User: What surface does this 76-residue minibinder cover on its target, the HNH domain of Campylobacter jejuni Cas9?

Target: NHSQRAKIEKEQNENYKAKKDAELECEKLGLKINSKNILKLRLFKEQKEFCAYSGEKIKISDLQDEKMLEIDHIYPYSRSFDDSYMNKVLVFTKQNQEKLNQTPFEAFGNDSAKWQKIEVLAKNLPTKKQKRILDKNYKDKEQKNFKDRNL

Starting binder: GLDVEDLSPAAQDQLAAVIRLFEAILGSGEPPSEDDAEFMKFAVLSLIFSIENPGADDDDEESDDAHYRFFRRYFN

The two are predicted to dock like this:
């Protein structure tokens, strides 16, 4: 089927170009070319260069330091098993150490100023990320999923 | 003056969030930290972008790239 082959080739060419563009950008910024740094750079730009949980500006030097930043699962992986892009944000390591196995609301919802920064930034993220970050009831959803799986 | 009622629902939602942010940071009466001031600038620019681009689809890669370039003009 020529139409199906043309669609596949177009998608493959677009993916190849996007990958090469990301590799060039890593090189331009002095970052080691690997999937982790490519993902960090994608998140960095999506988050308008701010940490998702502290609202602190992320510098290029922070990206270059392999220990300063972490990619966090919004719904912790141990609870959600969700490794999708829509479940990921870029944060300073200190923030992730404070959050641990909690959702952002569970960890930070009682800190009014911090929570308002998280909310403002989240509204600038894709809708699926925004919903995860601002979810105040994940424990209820987790409990329902556990019951459904055991039935 | 711009009337709040003329803003899109998304822009109204963002305005409310920005107001809550400013109240949380400035409520003590103390000047904001340098980091907080930088974030407040971002918050205002985010609102302006939302007002000027009603109905923008944040899942669209072209729209997201334009959004990022908008912010870059004001932070470097």
């Amino acid at each position: 089927n020529h139409s199906q082959r043309a669609k596949i080739e177009k998608e493959q060419n677009e993916n190849y170009k996007a990958k090469k563009d990301a590799e060039l950008e890593c090189e331009k910024l002095g970052l080691k070319i690997n999937s982790k740094n490519i993902l960090k750079l994608r998140l960095f730009k999506e988050q308008k260069e701010f940490c998702a949980y502290s609202g602190e500006k992320i510098k290029i030097s922070d990206l270059q330091d392999e220990k300063m930043l972490e990619i966090d699962h919004i719904y912790p992986y141990s609870r959600s098993f969700d490794d999708s892009y829509m479940n990921k944000v870029l944060v300073f390591t200190k923030q992730n150490q404070e959050k641990l196995n909690q959702t952002p609301f569970e960890a930070f919802g009682n800190d009014s100023a911090k929570w308002q920064k998280i909310e403002v930034l989240a509204k600038n993220l894709p809708t699926k990320k925004q919903k995860r970050i601002l979810d105040k009831n994940y424990k209820d959803k987790e409990q329902k999923n556990f019951k459904d799986r055991n039935l | 003056g711009l009337d709040v009622e003329d803003l899109s629902p998304a822009a109204q939602d963002q305005l409310a969030a920005v107001i809550r942010l400013f109240e949380a940071i400035l409520g003590s009466g103390e000047p904001p930290s340098e980091d907080d001031a930088e974030f407040m600038k971002f918050a205002v620019l985010s609102l302006i972008f939302s007002i000027e681009n009603p109905g923008a689809d944040d899942d669209d890669e072209e729209s997201d790239d334009a959004h990022y370039r908008f912010f870059r003009r004001y932070f470097n």

Reply: Its three helices cover two neighboring stretches of the target, one around Lys48, Glu49 and Phe50, the other along a helix from Ala113 to Asn124. The surface mixes hydrophobic side chains with several lysines. All structures and effects on binding here are computed, reflecting a model's judgment of the interface rather than any measurement.

User: Call the best design so far the baseline. What does mutating binder alanine 43 to tyrosine do?

Reply: It is predicted to diminish binding greatly. Ala43 only grazes target Val120, and with tyrosine the model cannot place the binder reliably. The ring probably lacks room, so alanine stays.

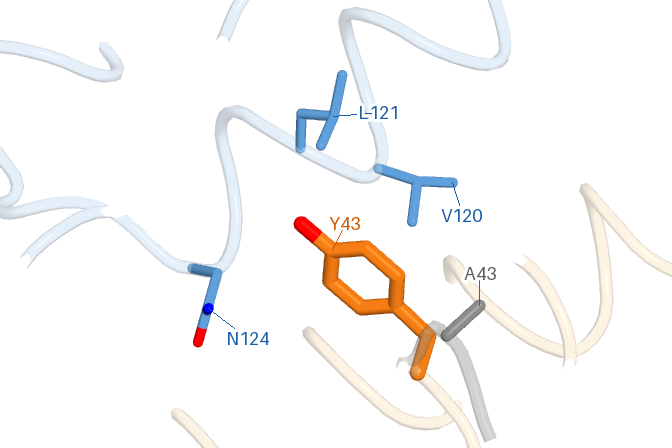
Alanine 43 to tyrosine near target Val120, Leu121 and Asn124, with the old side chain gray, the new one orange and target residues blue. In every panel, a dashed line is a polar contact in that particular model; only those that persist from model to model count as bonds in the text.

User: What about histidine 67 to leucine with arginine 72 to phenylalanine?

Reply: The pair is about level by the score and is not kept. Leu67 still meets target Lys48 but gives up histidine's hydrogen bond to Asn124, while Phe72 loses the salt bridge to target Glu49. Neither polar link appears essential.

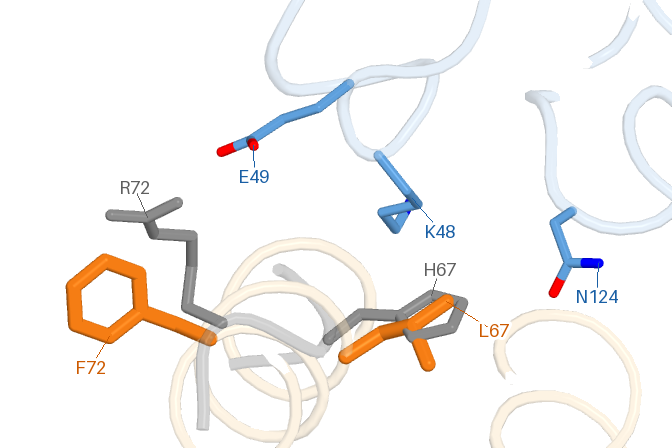
Histidine 67 to leucine and arginine 72 to phenylalanine, with target Lys48, Glu49 and Asn124.

User: And glutamine 14 to isoleucine with phenylalanine 71 to glutamine?

Reply: The calculation has no real preference, so the baseline stands. Ile14 keeps the contact with target Lys123, while Gln71 leaves target Lys48. The binder shifts, bringing its Asp58 and Asp59 into hydrogen bonds with target Thr127, which may offset the loss.

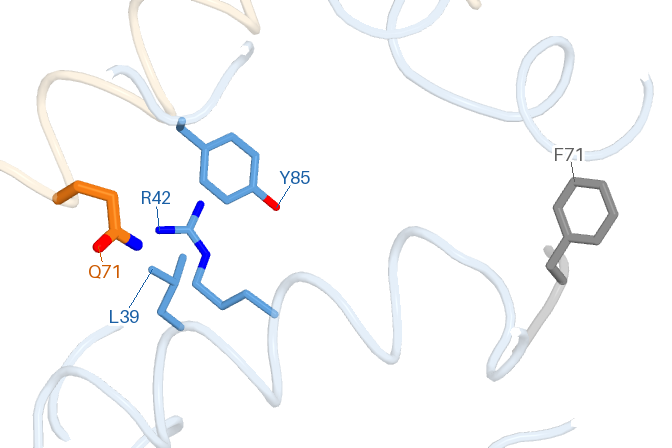
Phenylalanine 71 to glutamine, with the old binder laid onto the new pose, near target Leu39, Arg42 and Tyr85.

User: How does histidine 67 to isoleucine fare?

Reply: It is about as likely to bind, by the model, and histidine stays. Isoleucine rests against target Lys48 without reaching Asn124, again suggesting that this hydrogen bond is dispensable.

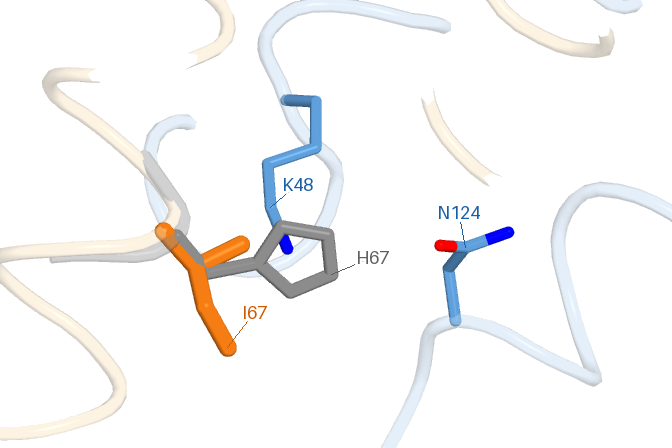
Histidine 67 to isoleucine, beside target Lys48 and Asn124.

User: The next step is aspartate 64 to glutamine. What happens?

Reply: This mutation is predicted to boost binding and enters the baseline. Asp64 forms a salt bridge with target Lys48, whereas Gln64 only brushes target Glu46, Lys48, Asn124 and Pro126. Those contacts do not explain the gain, though removing a negative charge near Glu46 might help.

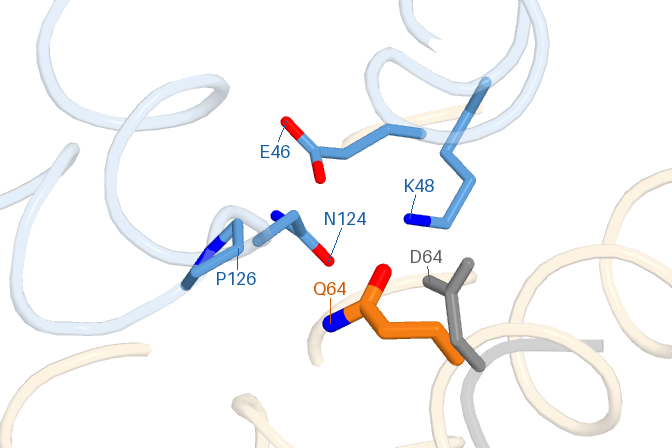
Aspartate 64 to glutamine, among target Glu46, Lys48, Asn124 and Pro126.

User: With Gln64 in place, what does arginine 20 to tyrosine do?

Reply: The calculation disfavors it, so arginine remains. From the first helix, Arg20 makes a salt bridge to target Glu119 and a hydrogen bond to Gln116. Neutral tyrosine makes neither and hardly reaches Gln116, which plausibly accounts for the drop.

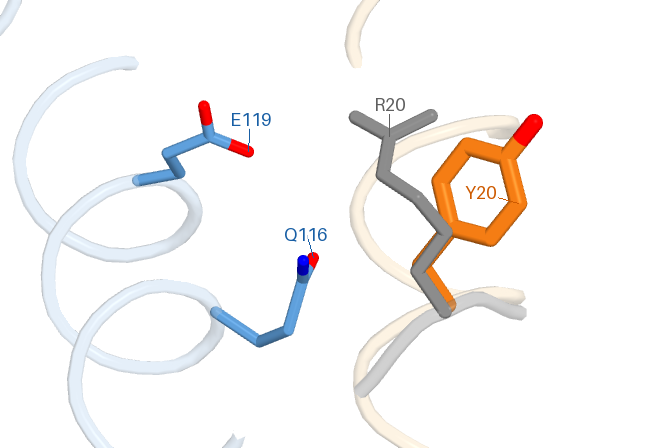
Arginine 20 to tyrosine, with target Gln116 and Glu119.

User: What about glutamine 14 to leucine?

Reply: Predicted binding is essentially unchanged, and so is the baseline. Either side chain lies against target Lys123, whose long hydrocarbon stem can accept a nonpolar neighbor. Nearby, binder Asp13 loses its salt bridge to that lysine.

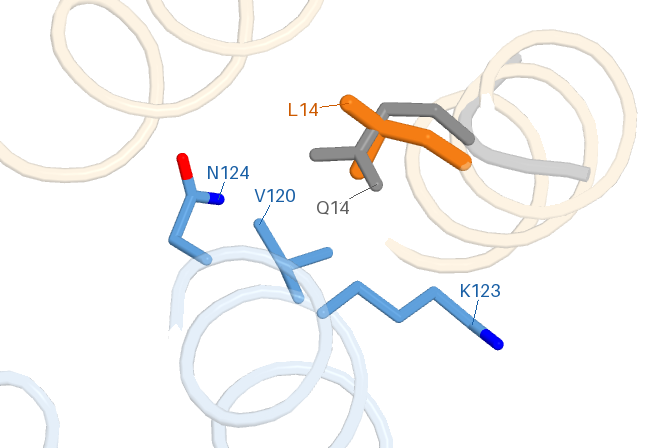
Glutamine 14 to leucine, near target Val120, Lys123 and Asn124.

User: And glutamate 61 to aspartate?

Reply: The two are comparable by the score, so Glu61 stays. On the third helix, it has no lasting partner, while Asp61 forms a salt bridge with target Arg42. Binder Arg20 meanwhile loses its hold on target Gln116, possibly cancelling any benefit.

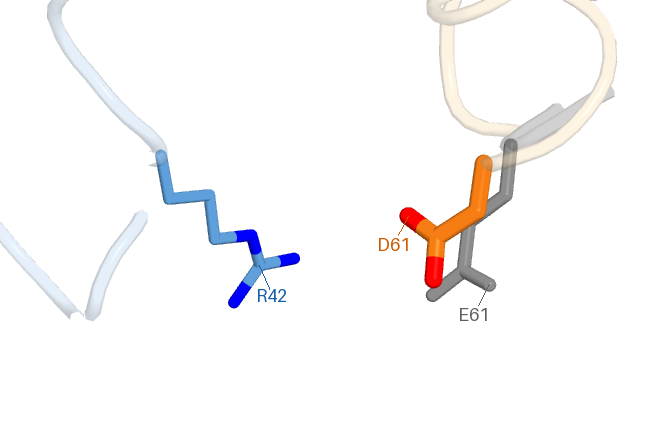
Glutamate 61 to aspartate, with target Arg42.

User: What comes of aspartate 13 to tryptophan plus phenylalanine 71 to tryptophan?

Reply: That design is less likely to bind, by the model, and is set aside. Trp13 trades a salt bridge with target Lys123 for packing against Glu119, Lys123 and Leu134. Trp71 meets target Lys48 as phenylalanine does. The lost charge pair or the added bulk could be responsible, but this step cannot separate the mutations.

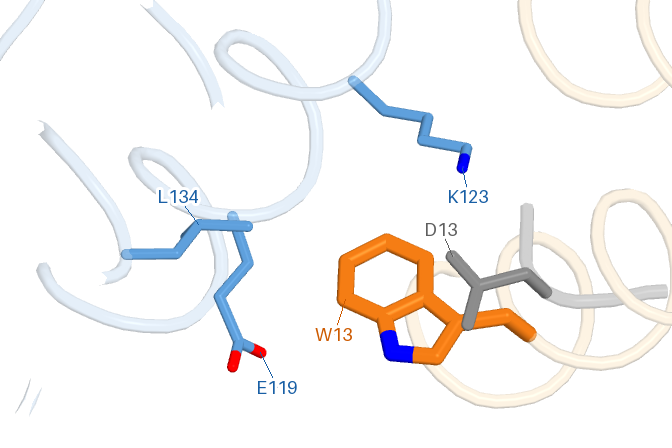
Aspartate 13 to tryptophan, with target Glu119, Lys123 and Leu134.

User: How about glutamate 38 to tyrosine with serine 46 to leucine?

Reply: The pair is neither favored nor disfavored, and is not carried forward. On the second helix, Tyr38 keeps target Phe50 and adds Lys57, and Leu46 settles onto target Asn124, which serine only skims. Binder Arg20 loses contact with target Gln116, so the extra packing may just redistribute the interface.

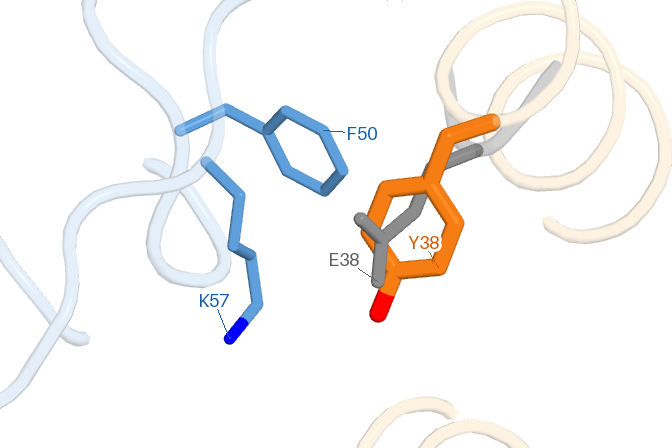
Glutamate 38 to tyrosine, beside target Phe50 and Lys57.

User: What does tyrosine 68 to histidine do?

Reply: It is inferior by the score, and tyrosine is retained. Tyr68, on the third helix, lies against target Lys45, Lys48 and Glu49 and hydrogen bonds to Glu49. Histidine holds no consistent contact, and binder Arg72 also loses its salt bridge. The smaller ring probably cannot span this patch.

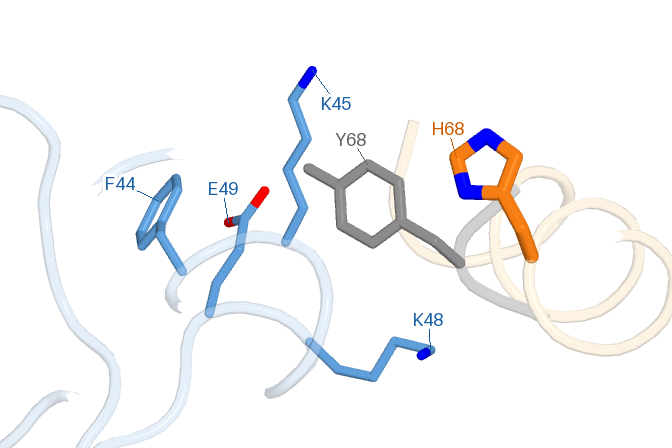
Tyrosine 68 to histidine, with target Phe44, Lys45, Lys48 and Glu49.

User: And glutamine 14 to aspartate?

Reply: The model finds it about equally likely to bind, leaving the baseline as it is. Asp14 turns packing against target Lys123 into a salt bridge. Binder Asp13 already pairs with that lysine, so a second acid may add little.

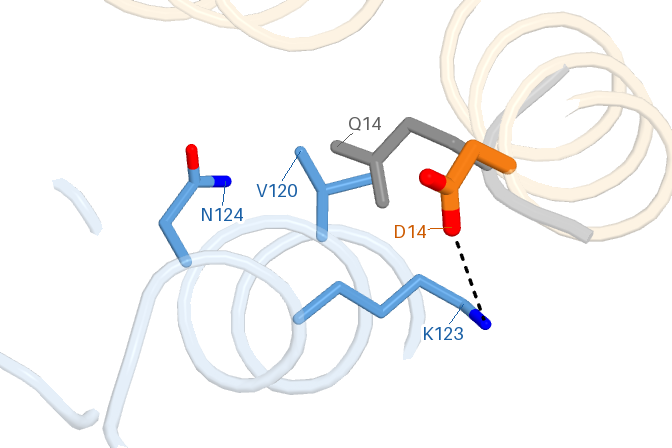
Glutamine 14 to aspartate, near target Val120, Lys123 and Asn124.

User: What about phenylalanine 42 to leucine with histidine 67 to threonine?

Reply: Together they are predicted to diminish binding, and neither is kept. Phe42, on the second helix, touches target Lys48, Phe50, Leu121 and Asn124, but leucine reaches only the first two. Thr67 keeps target Lys48 and loses Asn124. The earlier tolerance at position 67 makes Leu42 the likelier cause, though it is not isolated here.

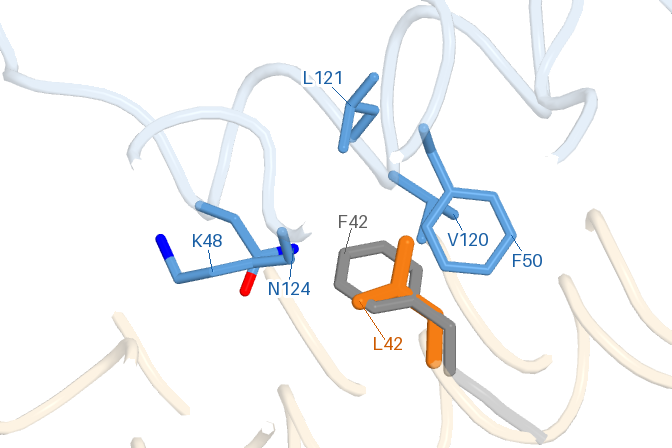
Phenylalanine 42 to leucine, among target Lys48, Phe50, Val120, Leu121 and Asn124.

User: How does histidine 67 to serine compare?

Reply: It roughly ties by the score and is not adopted. Serine loses target Asn124 and scarcely reaches Lys48, while binder Asp59 gains a hydrogen bond to target Thr127. Even bulk seems optional at position 67.

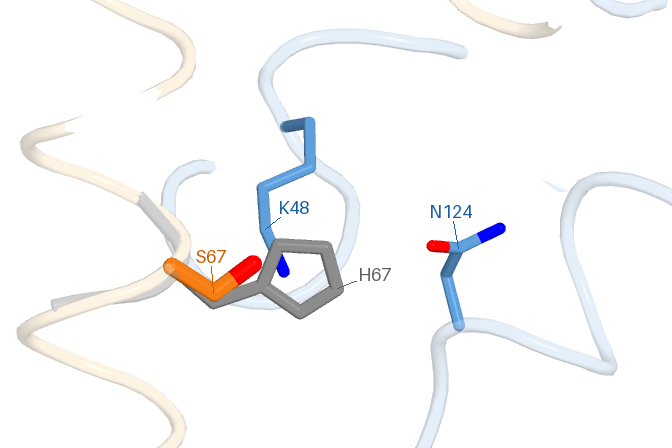
Histidine 67 to serine, beside target Lys48 and Asn124.

User: And phenylalanine 42 to valine?

Reply: The calculation strongly disfavors it, so Phe42 stays. Like leucine, valine keeps target Lys48 and Phe50 but loses Leu121 and Asn124. This single mutation suggests that the large ring matters because it bridges the two stretches of the target, which a short, branched side chain cannot do.

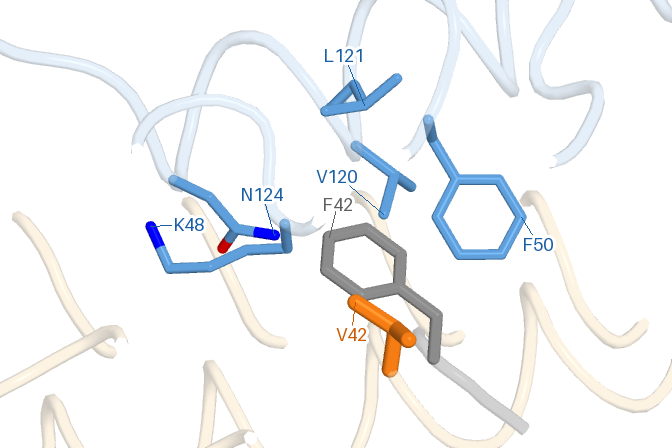
Phenylalanine 42 to valine, among target Lys48, Phe50, Val120, Leu121 and Asn124.

User: What happens with glutamine 14 to leucine plus phenylalanine 75 to methionine?

Reply: The design is more likely to bind, by the model, and both mutations join the baseline. Leu14 stays against target Lys123. Met75, at the end of the third helix, keeps target Phe50 but drops Lys57. Elsewhere, binder Val18 gains target Val120, and binder Asp59 gains target Thr127. Since Leu14 alone changes little, the gain appears to need Met75, alone or in combination; its flexibility may let the binder settle differently.

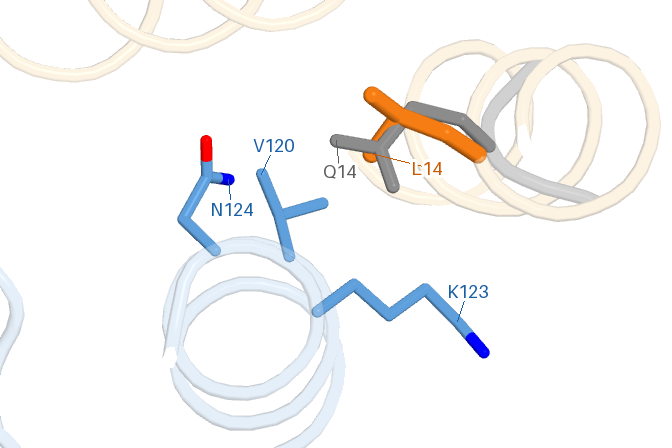
Glutamine 14 to leucine, with target Val120, Lys123 and Asn124.

User: From there, what about alanine 24 to tyrosine with aspartate 58 to valine?

Reply: Predicted binding hardly moves, and the baseline holds. Tyr24 extends alanine's contact with target Ala113 to Ser112 and Gln116. Val58, in a binder loop, rests on target Asn124, Leu125 and Pro126, a stretch that aspartate only grazes. Losses may balance these gains, as binder Glu38 leaves target Phe50 and Lys57.

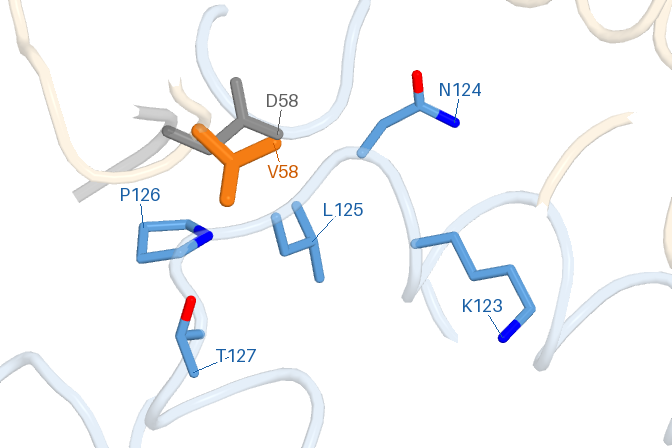
Aspartate 58 to valine, along target Lys123 through Thr127.

User: And aspartate 58 to valine by itself?

Reply: It is slightly superior by the score and becomes the baseline. Valine again replaces a glancing contact with packing on target Asn124, Leu125 and Pro126, where a nonpolar side chain plausibly suits the leucine and proline. The comparison suggests that Tyr24 cancels this small benefit in the previous step.

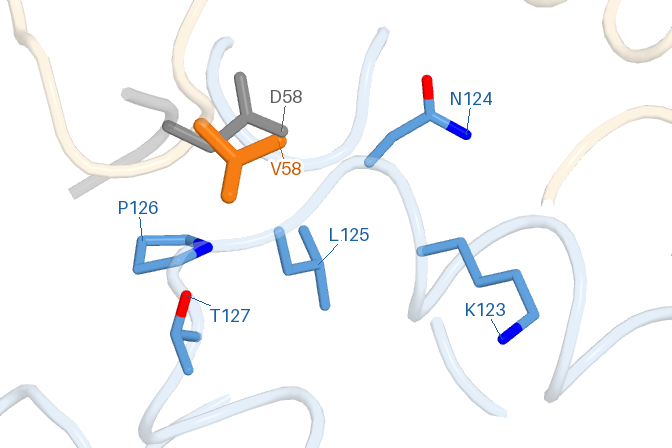
Aspartate 58 to valine, with target Lys123, Asn124, Leu125, Pro126 and Thr127.

User: What does histidine 67 to serine do on this baseline?

Reply: The calculation is again indifferent, so histidine remains. His67 lies against target Lys48 and Asn124, whereas serine just brushes Lys48. Binder Arg20 regains its hydrogen bond to target Gln116, perhaps compensating.

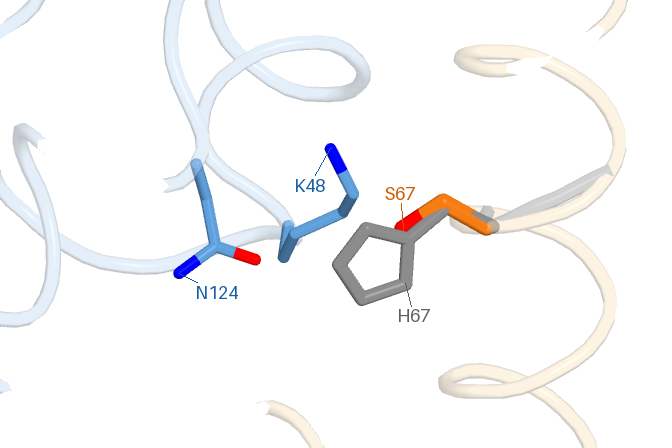
Histidine 67 to serine, near target Lys48 and Asn124.

User: Which design is best overall?

Reply: It combines glutamine 14 to leucine, aspartate 58 to valine, aspartate 64 to glutamine and phenylalanine 75 to methionine. By the model, it is far more likely to bind than the start, and its interface is predicted with confidence.

Final binder: GLDVEDLSPAAQDLLAAVIRLFEAILGSGEPPSEDDAEFMKFAVLSLIFSIENPGADVDDEESQDAHYRFFRRYMN

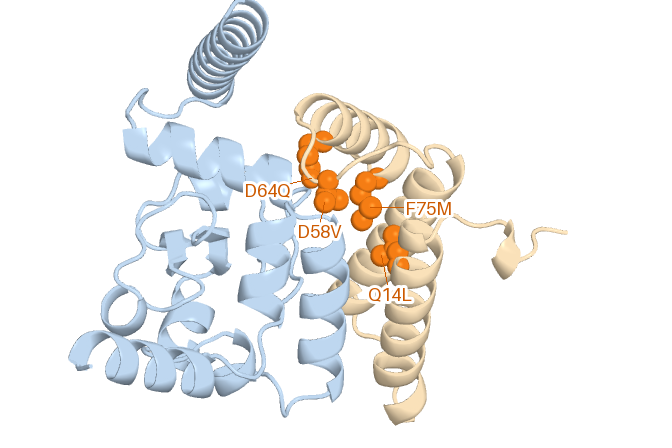
The whole final complex, with the target pale blue, the binder pale orange and side chains that differ from the start as orange spheres.

User: What does this target want from a binder?

Reply: The predictions favor aromatic side chains at the center: binder Phe42 spanning target Phe50 and Leu121, and binder Tyr68 reaching target Lys45, Lys48 and Glu49. Binder Leu21 and Phe39 also pack broadly around target Lys117 and Val120, though no step tests them. Along the first helix, the predictions favor complementary charges, with Arg20 facing target Glu119 and, less certainly, Asp13 facing target Lys123.

Around that core, they prefer neutral Gln64, which in the final model hydrogen bonds to target Lys48 and the Asn124 backbone. They also favor Met75 on target Phe50 in company with Leu14, and slightly favor nonpolar Val58 by target Pro126. Binder positions 14 and 67 accept varied side chains.

The changes to avoid, by these predictions, are a bulky ring at binder position 43, smaller side chains at 42 or 68, tyrosine in place of Arg20, and paired tryptophans at 13 and 71. An added salt bridge or extra packing often leaves predicted binding unchanged, so each new contact needs weighing against what the rest of the interface gives up.